The target is a DUF3168 domain-containing protein.

Target sequence: MKDLSELEFSDLVYEKLENLYKNKPILSNPNTESKFPILELHTPLKSVNLTENGFPIRSTFQISITCWNEKQRQAMKMIDKVDKKLQELNFTRTNTSPAVYDPILQKYGITITFEVCYNSITTSFNLR

Starting nanobody, numbered sequentially along the chain: EVQLVESGGGLVQAGGSLRLSCVASGIIISKTRMAWYRQPPGNERDWVATIFFSIELYADSVKGRFTVSRDNAKNTLYLQMNSLEPEDTATYYCWDNRNRIWGQGTLVTVSS

Structure prediction before any mutation:
Amino acid sequence: MKDLSELEFSDLVYEKLENLYKNKPILSNPNTESKFPILELHTPLKSVNLTENGFPIRSTFQISITCWNEKQRQAMKMIDKVDKKLQELNFTRTNTSPAVYDPILQKYGITITFEVCYNSITTSFNLR
Amino acid sequence: EVQLVESGGGLVQAGGSLRLSCVASGIIISKTRMAWYRQPPGNERDWVATIFFSIELYADSVKGRFTVSRDNAKNTLYLQMNSLEPEDTATYYCWDNRNRIWGQGTLVTVSS
């Protein structure tokens, strides 16, 4: 039995995605020294759905990821790769933002959001 | 004190298999996030696999060929490596994420 923290969850998502592209994911906005393509991992949210004797036994995690690339179409292709990887862990994509052009970076970013249920008893990610 | 000792490396033909072991002391391996990394000659240390409770993660380059597992009674982490390729040649390290401790490494050489 193990309750999973937001930090531990973020680290697992980072490890799942870290070799998807040459440039490792970042945890903050890219800057002019950043290399592309790159994934930006945002701080996850955790909702405890069920407790037993004060211990969390079911939780829902949500995490957003921004796919940054030179062109909008290339950023869209990154979505498919991230989808494939996170679906292996039973994650469900719940939102996709419009592409946003950053004029300082001269890059496109698309933010996608995933959800997954966590079972503290089985220590596993489950579909909703 | 936390100590990690890798073993099981060696010379193997392409297509062959090896099982690496990492014996841990000073921690309970079943409650700790553990990982395997590898360092190819002249390159940086690359992540290979992570195990945390029932959650297993693999680098794309090894998925389907390598399996991370553990024996809680022996407090030992394993990496089963099948269908080895010359590109798998590296020194393999086990990693304790909680204490940020590496083992000494075990060399795997895959000949063509």
């Amino acid at each position: 039995m193990k309750d999973l923290s937001e930090l531990e969850f973020s680290d697992l998502v980072y490890e799942k995605l870290e070799n998807l592209y040459k440039n490792k994911p970042i945890l903050s906005n890219p800057n002019t020294e950043s290399k592309f393509p790159i994934l930006e991992l945002h701080t996850p949210l955790k909702s405890v759905n069920l407790t037993e004797n004060g211990f969390p036994i079911r939780s829902t995690f949500q995490i957003s990821i921004t796919c940054w690339n030179e062109k909008q179409r290339q950023a869209m292709k990154m979505i498919d790769k991230v989808d494939k990887k996170l679906q292996e862990l039973n994650f469900t994509r719940t939102n996709t933002s419009p592409a946003v052009y950053d004029p300082i970076l001269q890059k496109y970013g698309i933010t996608i959001t995933f959800e997954v249920c966590y079972n503290s008893i089985t220590t596993s990610f489950n579909l909703r | 004190e936390v100590q990690l000792v890798e073993s099981g490396g060696g010379l193997v033909q392409a297509g062959g298999s090896l099982r690496l072991s990492c014996v841990a002391s000073g921690i309970i391996i079943s409650k700790t996030r553990m990982a395997w990394y590898r360092q190819p000659p002249g390159n940086e240390r690359d992540w290979v696999a992570t195990i945390f409770f029932s959650i297993e993660l693999y680098a794309d380059s090894v998925k389907g060929r390598f399996t991370v597992s553990r024996d809680n009674a022996k407090n030992t982490l394993y990496l089963q490596m099948n269908s080895l390729e010359p590109e798998d040649t590296a020194t393999y390290y086990c990693w304790d994420n909680r204490n940020r401790i590496w083992g000494q490494g075990t060399l795997v050489t895959v000949s063509s």

All structures and binding effects described here are computed, and none is measured.

## Variant 1: F52Y, I55F, L57N

With F52Y, I55F and L57N installed in CDR2, the nanobody is predicted to be a far poorer binder. In the starting design, its Phe52 rests against target Lys2 and Leu4, Ile55 against target Leu12 and Phe125, and Leu57 against target Leu12 and Leu89. The variant cannot be placed reliably on the target. This largely hydrophobic patch is probably disrupted, but no single substitution can be blamed. The starting design remains the incumbent.

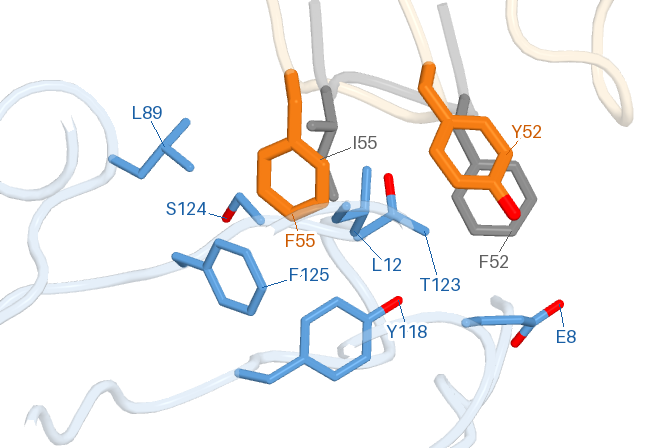
I55F and F52Y near target Leu12, Thr123 and Phe125, with old side chains gray, new ones orange and target residues blue. Here and below, any dashes link polar atoms that lie close in one sampled model; some don't hold up in repeat predictions, and the text doesn't count them.

## Variant 2: L57Y

When L57Y is applied alone, predicted binding weakens sharply. The leucine's contacts with target Leu12 and Leu89 give way to an uncertain binding mode, suggesting that the site accommodates a rigid, hydroxyl-bearing ring poorly. The incumbent stands.

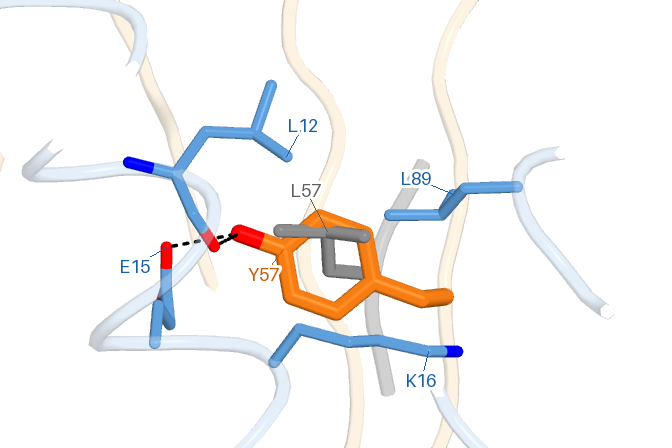
L57Y beside target Leu12, Glu15, Lys16 and Leu89.

## Variant 3: R33M, S54T, N97R

The variant carrying R33M, S54T and N97R is computed to bind far more tightly and becomes the incumbent. In CDR1, Arg33 forms salt bridges with target Asp11 and Glu15, whereas Met33 lies against target Glu8, Asp11 and Leu12. In CDR3, Asn97 has no stable partner, whereas Arg97 contacts target Asp11 and forms salt bridges with Glu15 and Glu18. In CDR2, Thr54 preserves the serine's hydrogen bonds to target Thr122 and Thr123. The binder's framework also gains hydrogen bonds, from Tyr37 to target Glu18 and from the Trp47 backbone to target Asn19.

Plausibly, methionine adds nonpolar packing while the new arginine takes over pairing with the acidic helix, although the individual contributions are not separated.

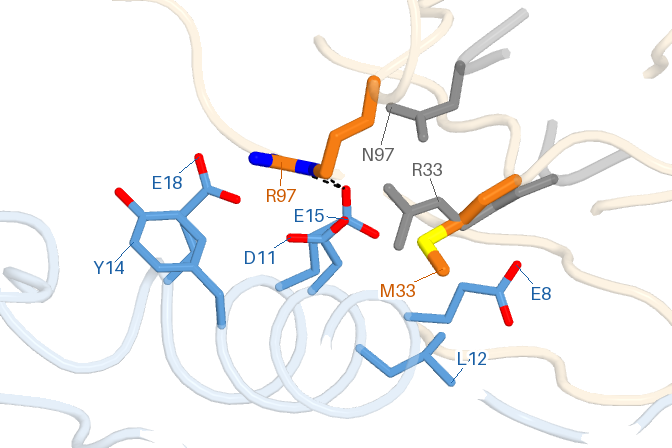
R33M and N97R with target Glu8, Asp11, Leu12, Tyr14, Glu15 and Glu18.

## Variant 4: L57K

With L57K installed, the binder is expected to be far inferior, and the incumbent is kept. Binder Leu57 sits among target Leu12, Lys16 and Leu89, but the lysine variant yields no dependable complex. A positive charge is probably costly between leucines and next to another lysine.

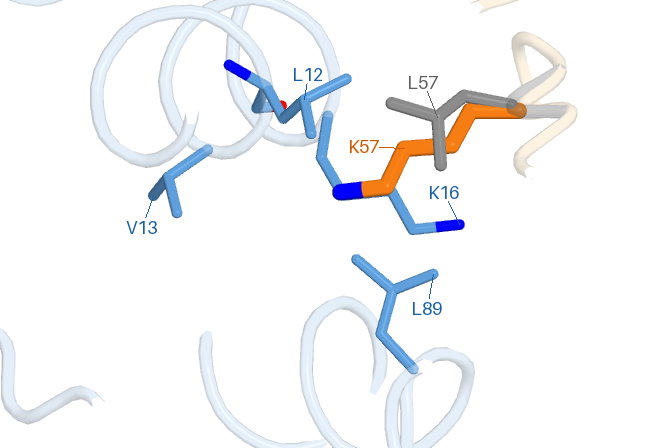
L57K laid onto the incumbent's pose, with target Leu12, Val13, Lys16 and Leu89.

## Variant 5: F52Q, T54N, Y58K

When F52Q, T54N and Y58K are applied to CDR2, modelled affinity falls steeply, so none is retained. Binder Phe52 covers target Lys2, Leu4, Glu8 and Leu12. Gln52 keeps the Leu12 contact and hydrogen-bonds to Glu8 but gives up the rest. Binder Asn54 still bonds to target Thr122 and Thr123, and position 58 has no lasting contact before or after. Elsewhere, some contacts appear while framework packing against target Glu18 and Asn19 is reduced. Loss of the aromatic ring is a plausible cause, though it is not isolated here.

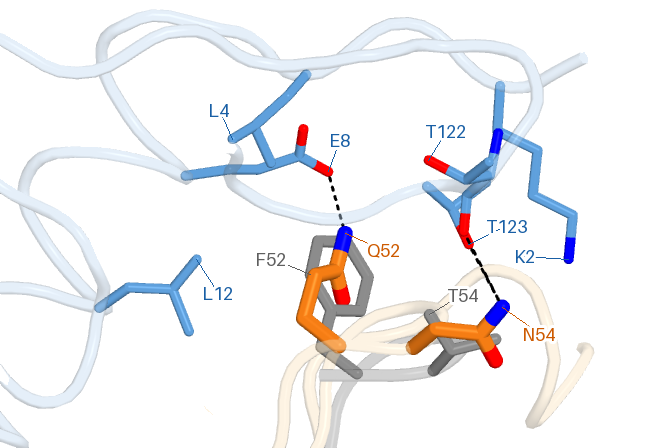
T54N and F52Q with target Lys2, Leu4, Glu8, Leu12, Thr122 and Thr123.

## Variant 6: T50R, F52L, I55A

The T50R, F52L and I55A variant is predicted to bind far less tightly than the incumbent and is discarded. Binder Thr50 in CDR2 ordinarily hydrogen-bonds to target Glu15, while Phe52 and Ile55 both meet target Leu12. No reliable arrangement emerges for the variant. Arginine may crowd the threonine's site, and the smaller leucine and alanine may leave hydrophobic surface uncovered.

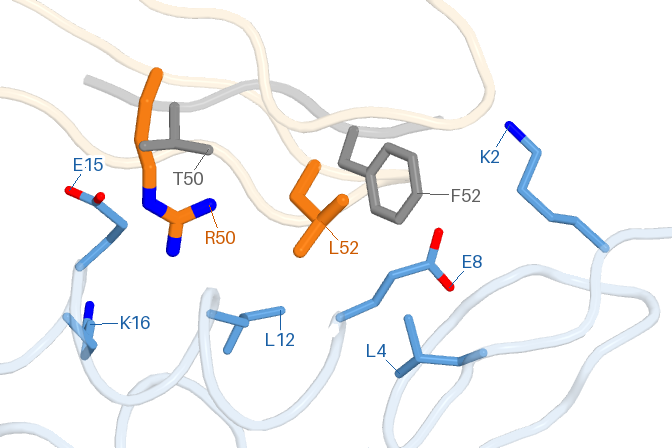
F52L and T50R with target Lys2, Leu4, Glu8, Leu12, Glu15 and Lys16.

## Variant 7: L57P

With L57P in place, the design is computed to be a much weaker binder and is set aside. Its position on the target becomes uncertain. Proline probably cannot reproduce the leucine's reach to target Leu12, Lys16 and Leu89, and it may also distort the CDR2 backbone.

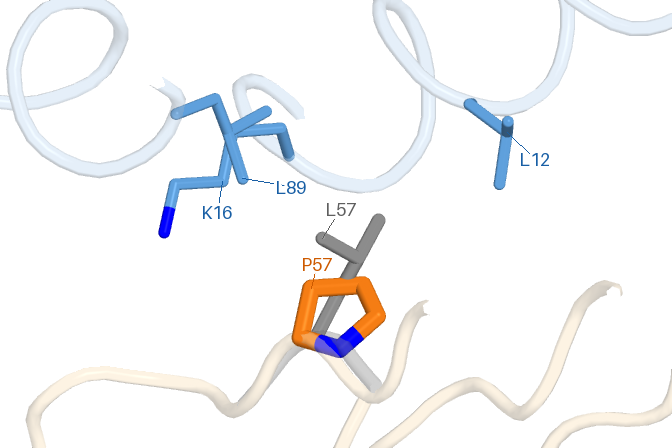
L57P superimposed on the incumbent's pose, with target Leu12, Lys16 and Leu89.

## Variant 8: F53Y

When F53Y is applied to CDR2, predicted binding strengthens, and the substitution is carried forward. Both rings lie against target Lys2 and Thr123. Tyrosine adds a hydroxyl while preserving aromatic packing, but the unchanged contacts do not explain the gain.

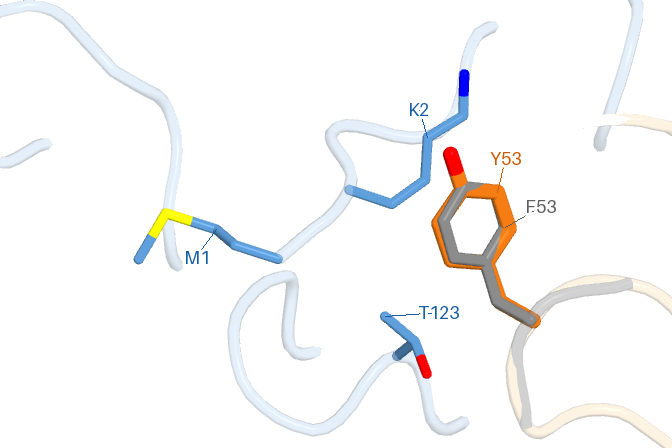
F53Y beside target Met1, Lys2 and Thr123.

## Variant 9: L57M

The L57M variant is modelled to bind more tightly than the incumbent and replaces it. Binder Met57 keeps the leucine's contacts with target Leu12, Lys16 and Leu89 and also reaches Glu15. Binder Thr50 stops packing against that glutamate, and the salt bridging of binder Arg97 shifts from target Asp11 toward Glu18. A flexible, uncharged, nonpolar chain appears to fit here in a way that tyrosine, lysine and proline do not.

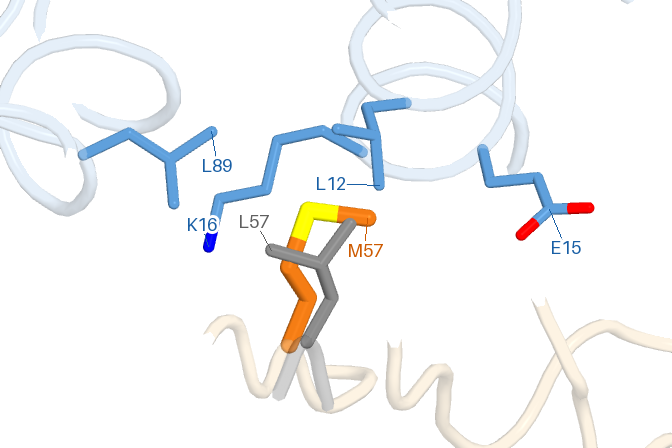
L57M among target Leu12, Glu15, Lys16 and Leu89.

## Variant 10: Y53R, Y58P, R98K

With Y53R, Y58P and R98K installed, the binder is predicted to be much worse, leaving the incumbent in place. Binder Arg53 retains the tyrosine's contacts and adds a salt bridge to target Glu8 and hydrogen bonds to target Tyr118 and the Asp3 backbone. However, binder Phe52 loses target Lys2, and the Thr54 backbone loses its bond to target Thr123. Pro58 drops a marginal contact with target Lys85, while CDR3 position 98 remains unengaged. Arginine or proline may shift CDR2, and the added polar contacts evidently do not secure a better result.

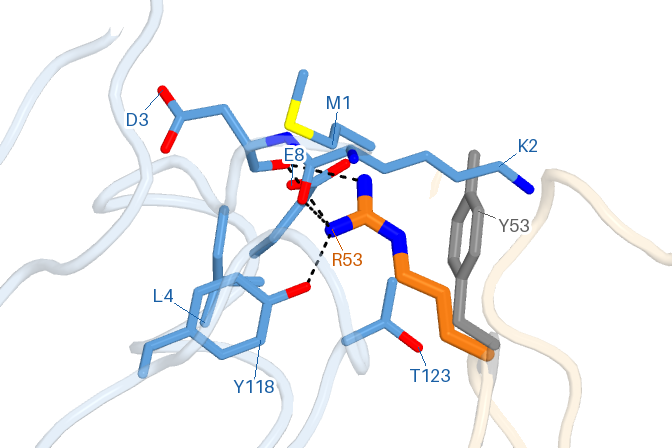
Y53R with target Lys2, Asp3, Glu8, Tyr118 and Thr123.

## Variant 11: Y53D, I55G, R97Y

When Y53D, I55G and R97Y are applied, binding is expected to weaken greatly, and the variant is dropped. No trustworthy complex is obtained. The substitutions remove the ring against target Lys2 and Thr123, the side chain against target Leu12 and Phe125, and the charge paired with target Glu15 and Glu18, respectively. Any of these losses could contribute.

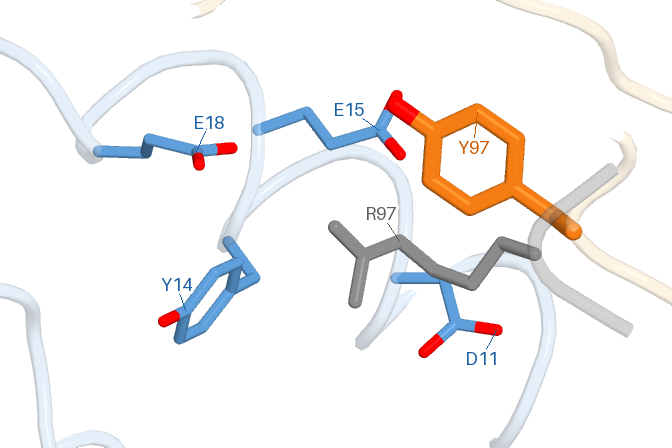
R97Y laid onto the incumbent's pose, with target Asp11, Tyr14, Glu15 and Glu18.

## Variant 12: T50N

The T50N variant is computed to bind far more weakly than the incumbent, so threonine stays. Binder Thr50 hydrogen-bonds to target Glu15, whereas the variant has no well-defined placement. Asparagine can also donate hydrogen bonds, which suggests that the threonine's compact shape or hydroxyl position matters beyond polarity alone.

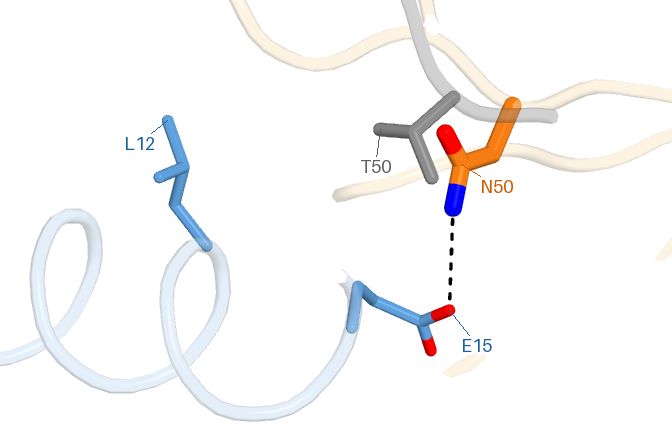
T50N beside target Leu12 and Glu15.

## Variant 13: F52Q

With only F52Q installed, the nanobody is predicted to be far inferior, and the incumbent holds. Unlike variant 5, this design cannot be placed with confidence. The isolated substitution supports the inference that target Lys2, Leu4, Glu8 and Leu12 favor the broad nonpolar face of phenylalanine over a polar amide.

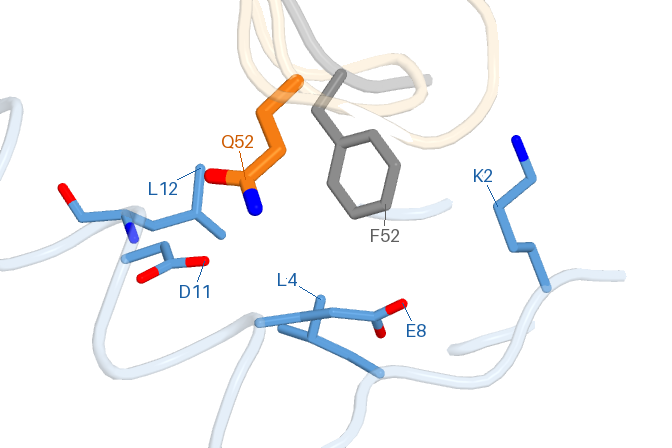
F52Q with target Lys2, Leu4, Glu8, Asp11 and Leu12.

## Variant 14: A35I

When A35I is applied to CDR1, modelled binding weakens, and alanine is retained. Binder Ala35 only grazes target Glu15. In the variant, binder Ile35 and Thr50 both press against that glutamate, but Arg97 loses its salt bridge to target Glu18. Extra nonpolar bulk may disturb the polar network around these acidic residues.

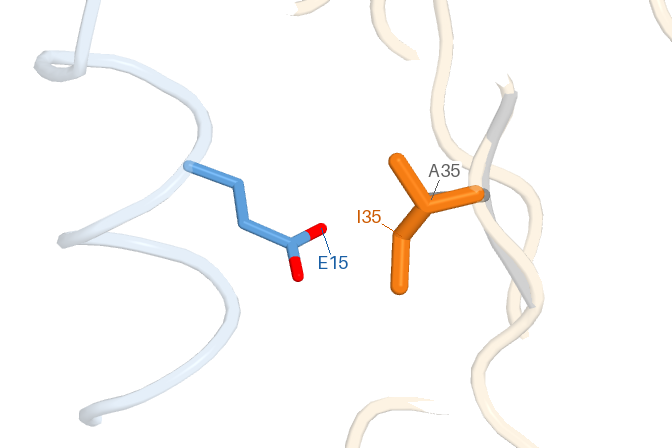
A35I beside target Glu15.

## Variant 15: F52S, T54M, Y58K

The F52S, T54M and Y58K variant is expected to bind much less tightly and is not adopted. Its bound geometry is unresolved. Serine removes the ring covering target Leu4 and Leu12, and methionine removes the hydroxyl available to target Thr122 and Thr123. These seem likelier causes than replacing binder Tyr58, which merely brushes target Lys85, but the effects are confounded.

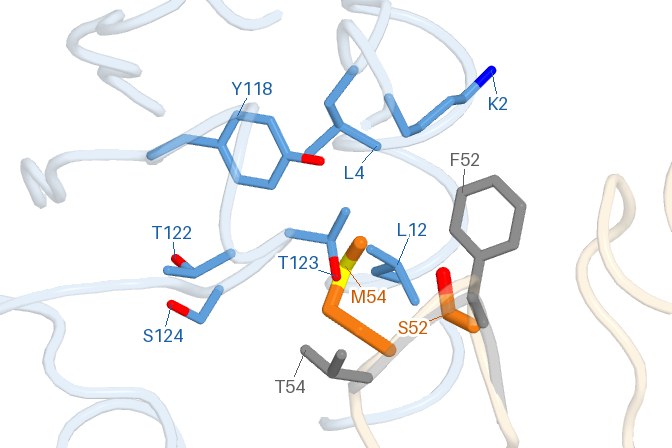
T54M and F52S overlaid on the incumbent's pose, with target Lys2, Leu4, Leu12, Thr122 and Thr123.

## Variant 16: T54P

With T54P installed, the design is predicted to be a far poorer binder, and the incumbent is unchanged. Binder Thr54 uses its side chain and backbone to hydrogen-bond with the target's Thr122–Thr123 segment. Proline has neither a hydroxyl nor an amide hydrogen, which may explain why no credible bound structure results.

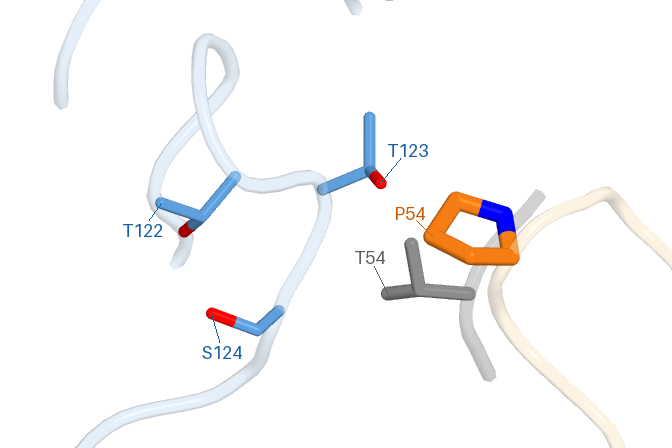
T54P beside target Thr122, Thr123 and Ser124.

## Final design and target preferences

The best design is variant 9, which combines R33M, F53Y, S54T, L57M and N97R. It has a confidently modelled interface and is predicted to bind far better than the starting nanobody.

Final sequence: EVQLVESGGGLVQAGGSLRLSCVASGIIISKTMMAWYRQPPGNERDWVATIFYTIEMYADSVKGRFTVSRDNAKNTLYLQMNSLEPEDTATYYCWDRRNRIWGQGTLVTVSS

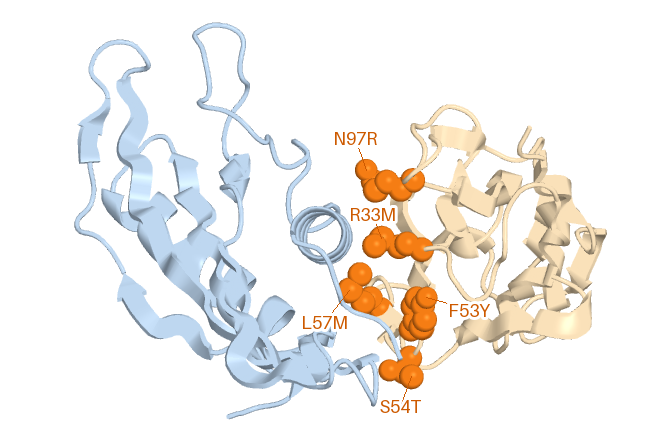
The final complex, with the target pale blue, the binder pale orange and side chains that differ from the start as orange spheres.

The predictions favor a hydrophobic cluster around target Leu12, built from binder Met33, Phe52, Ile55 and Met57. Single substitutions support phenylalanine at 52 and a nonpolar chain at 57, with methionine ahead of leucine. The evidence at 33 and 55 comes only from combined changes. Beside this cluster, the preferred binder has tyrosine at 53 and a small hydroxyl residue at 54 that bonds to target Thr122 and Thr123.

Along the target's acidic helix, the favored design pairs binder Thr50 with Glu15 and binder Arg97 with Glu15 and Glu18. Framework Tyr37 and Trp47 add contacts there, and binder Asp60 and Lys63 pair with target Lys85 and Glu88, though these framework positions are untested.

The predictions argue against tyrosine, lysine or proline at binder position 57, glutamine at 52, proline at 54, asparagine at 50 and, less strongly, isoleucine at 35. They also caution against gaining new contacts at the expense of established packing, hydrogen bonds and salt bridges.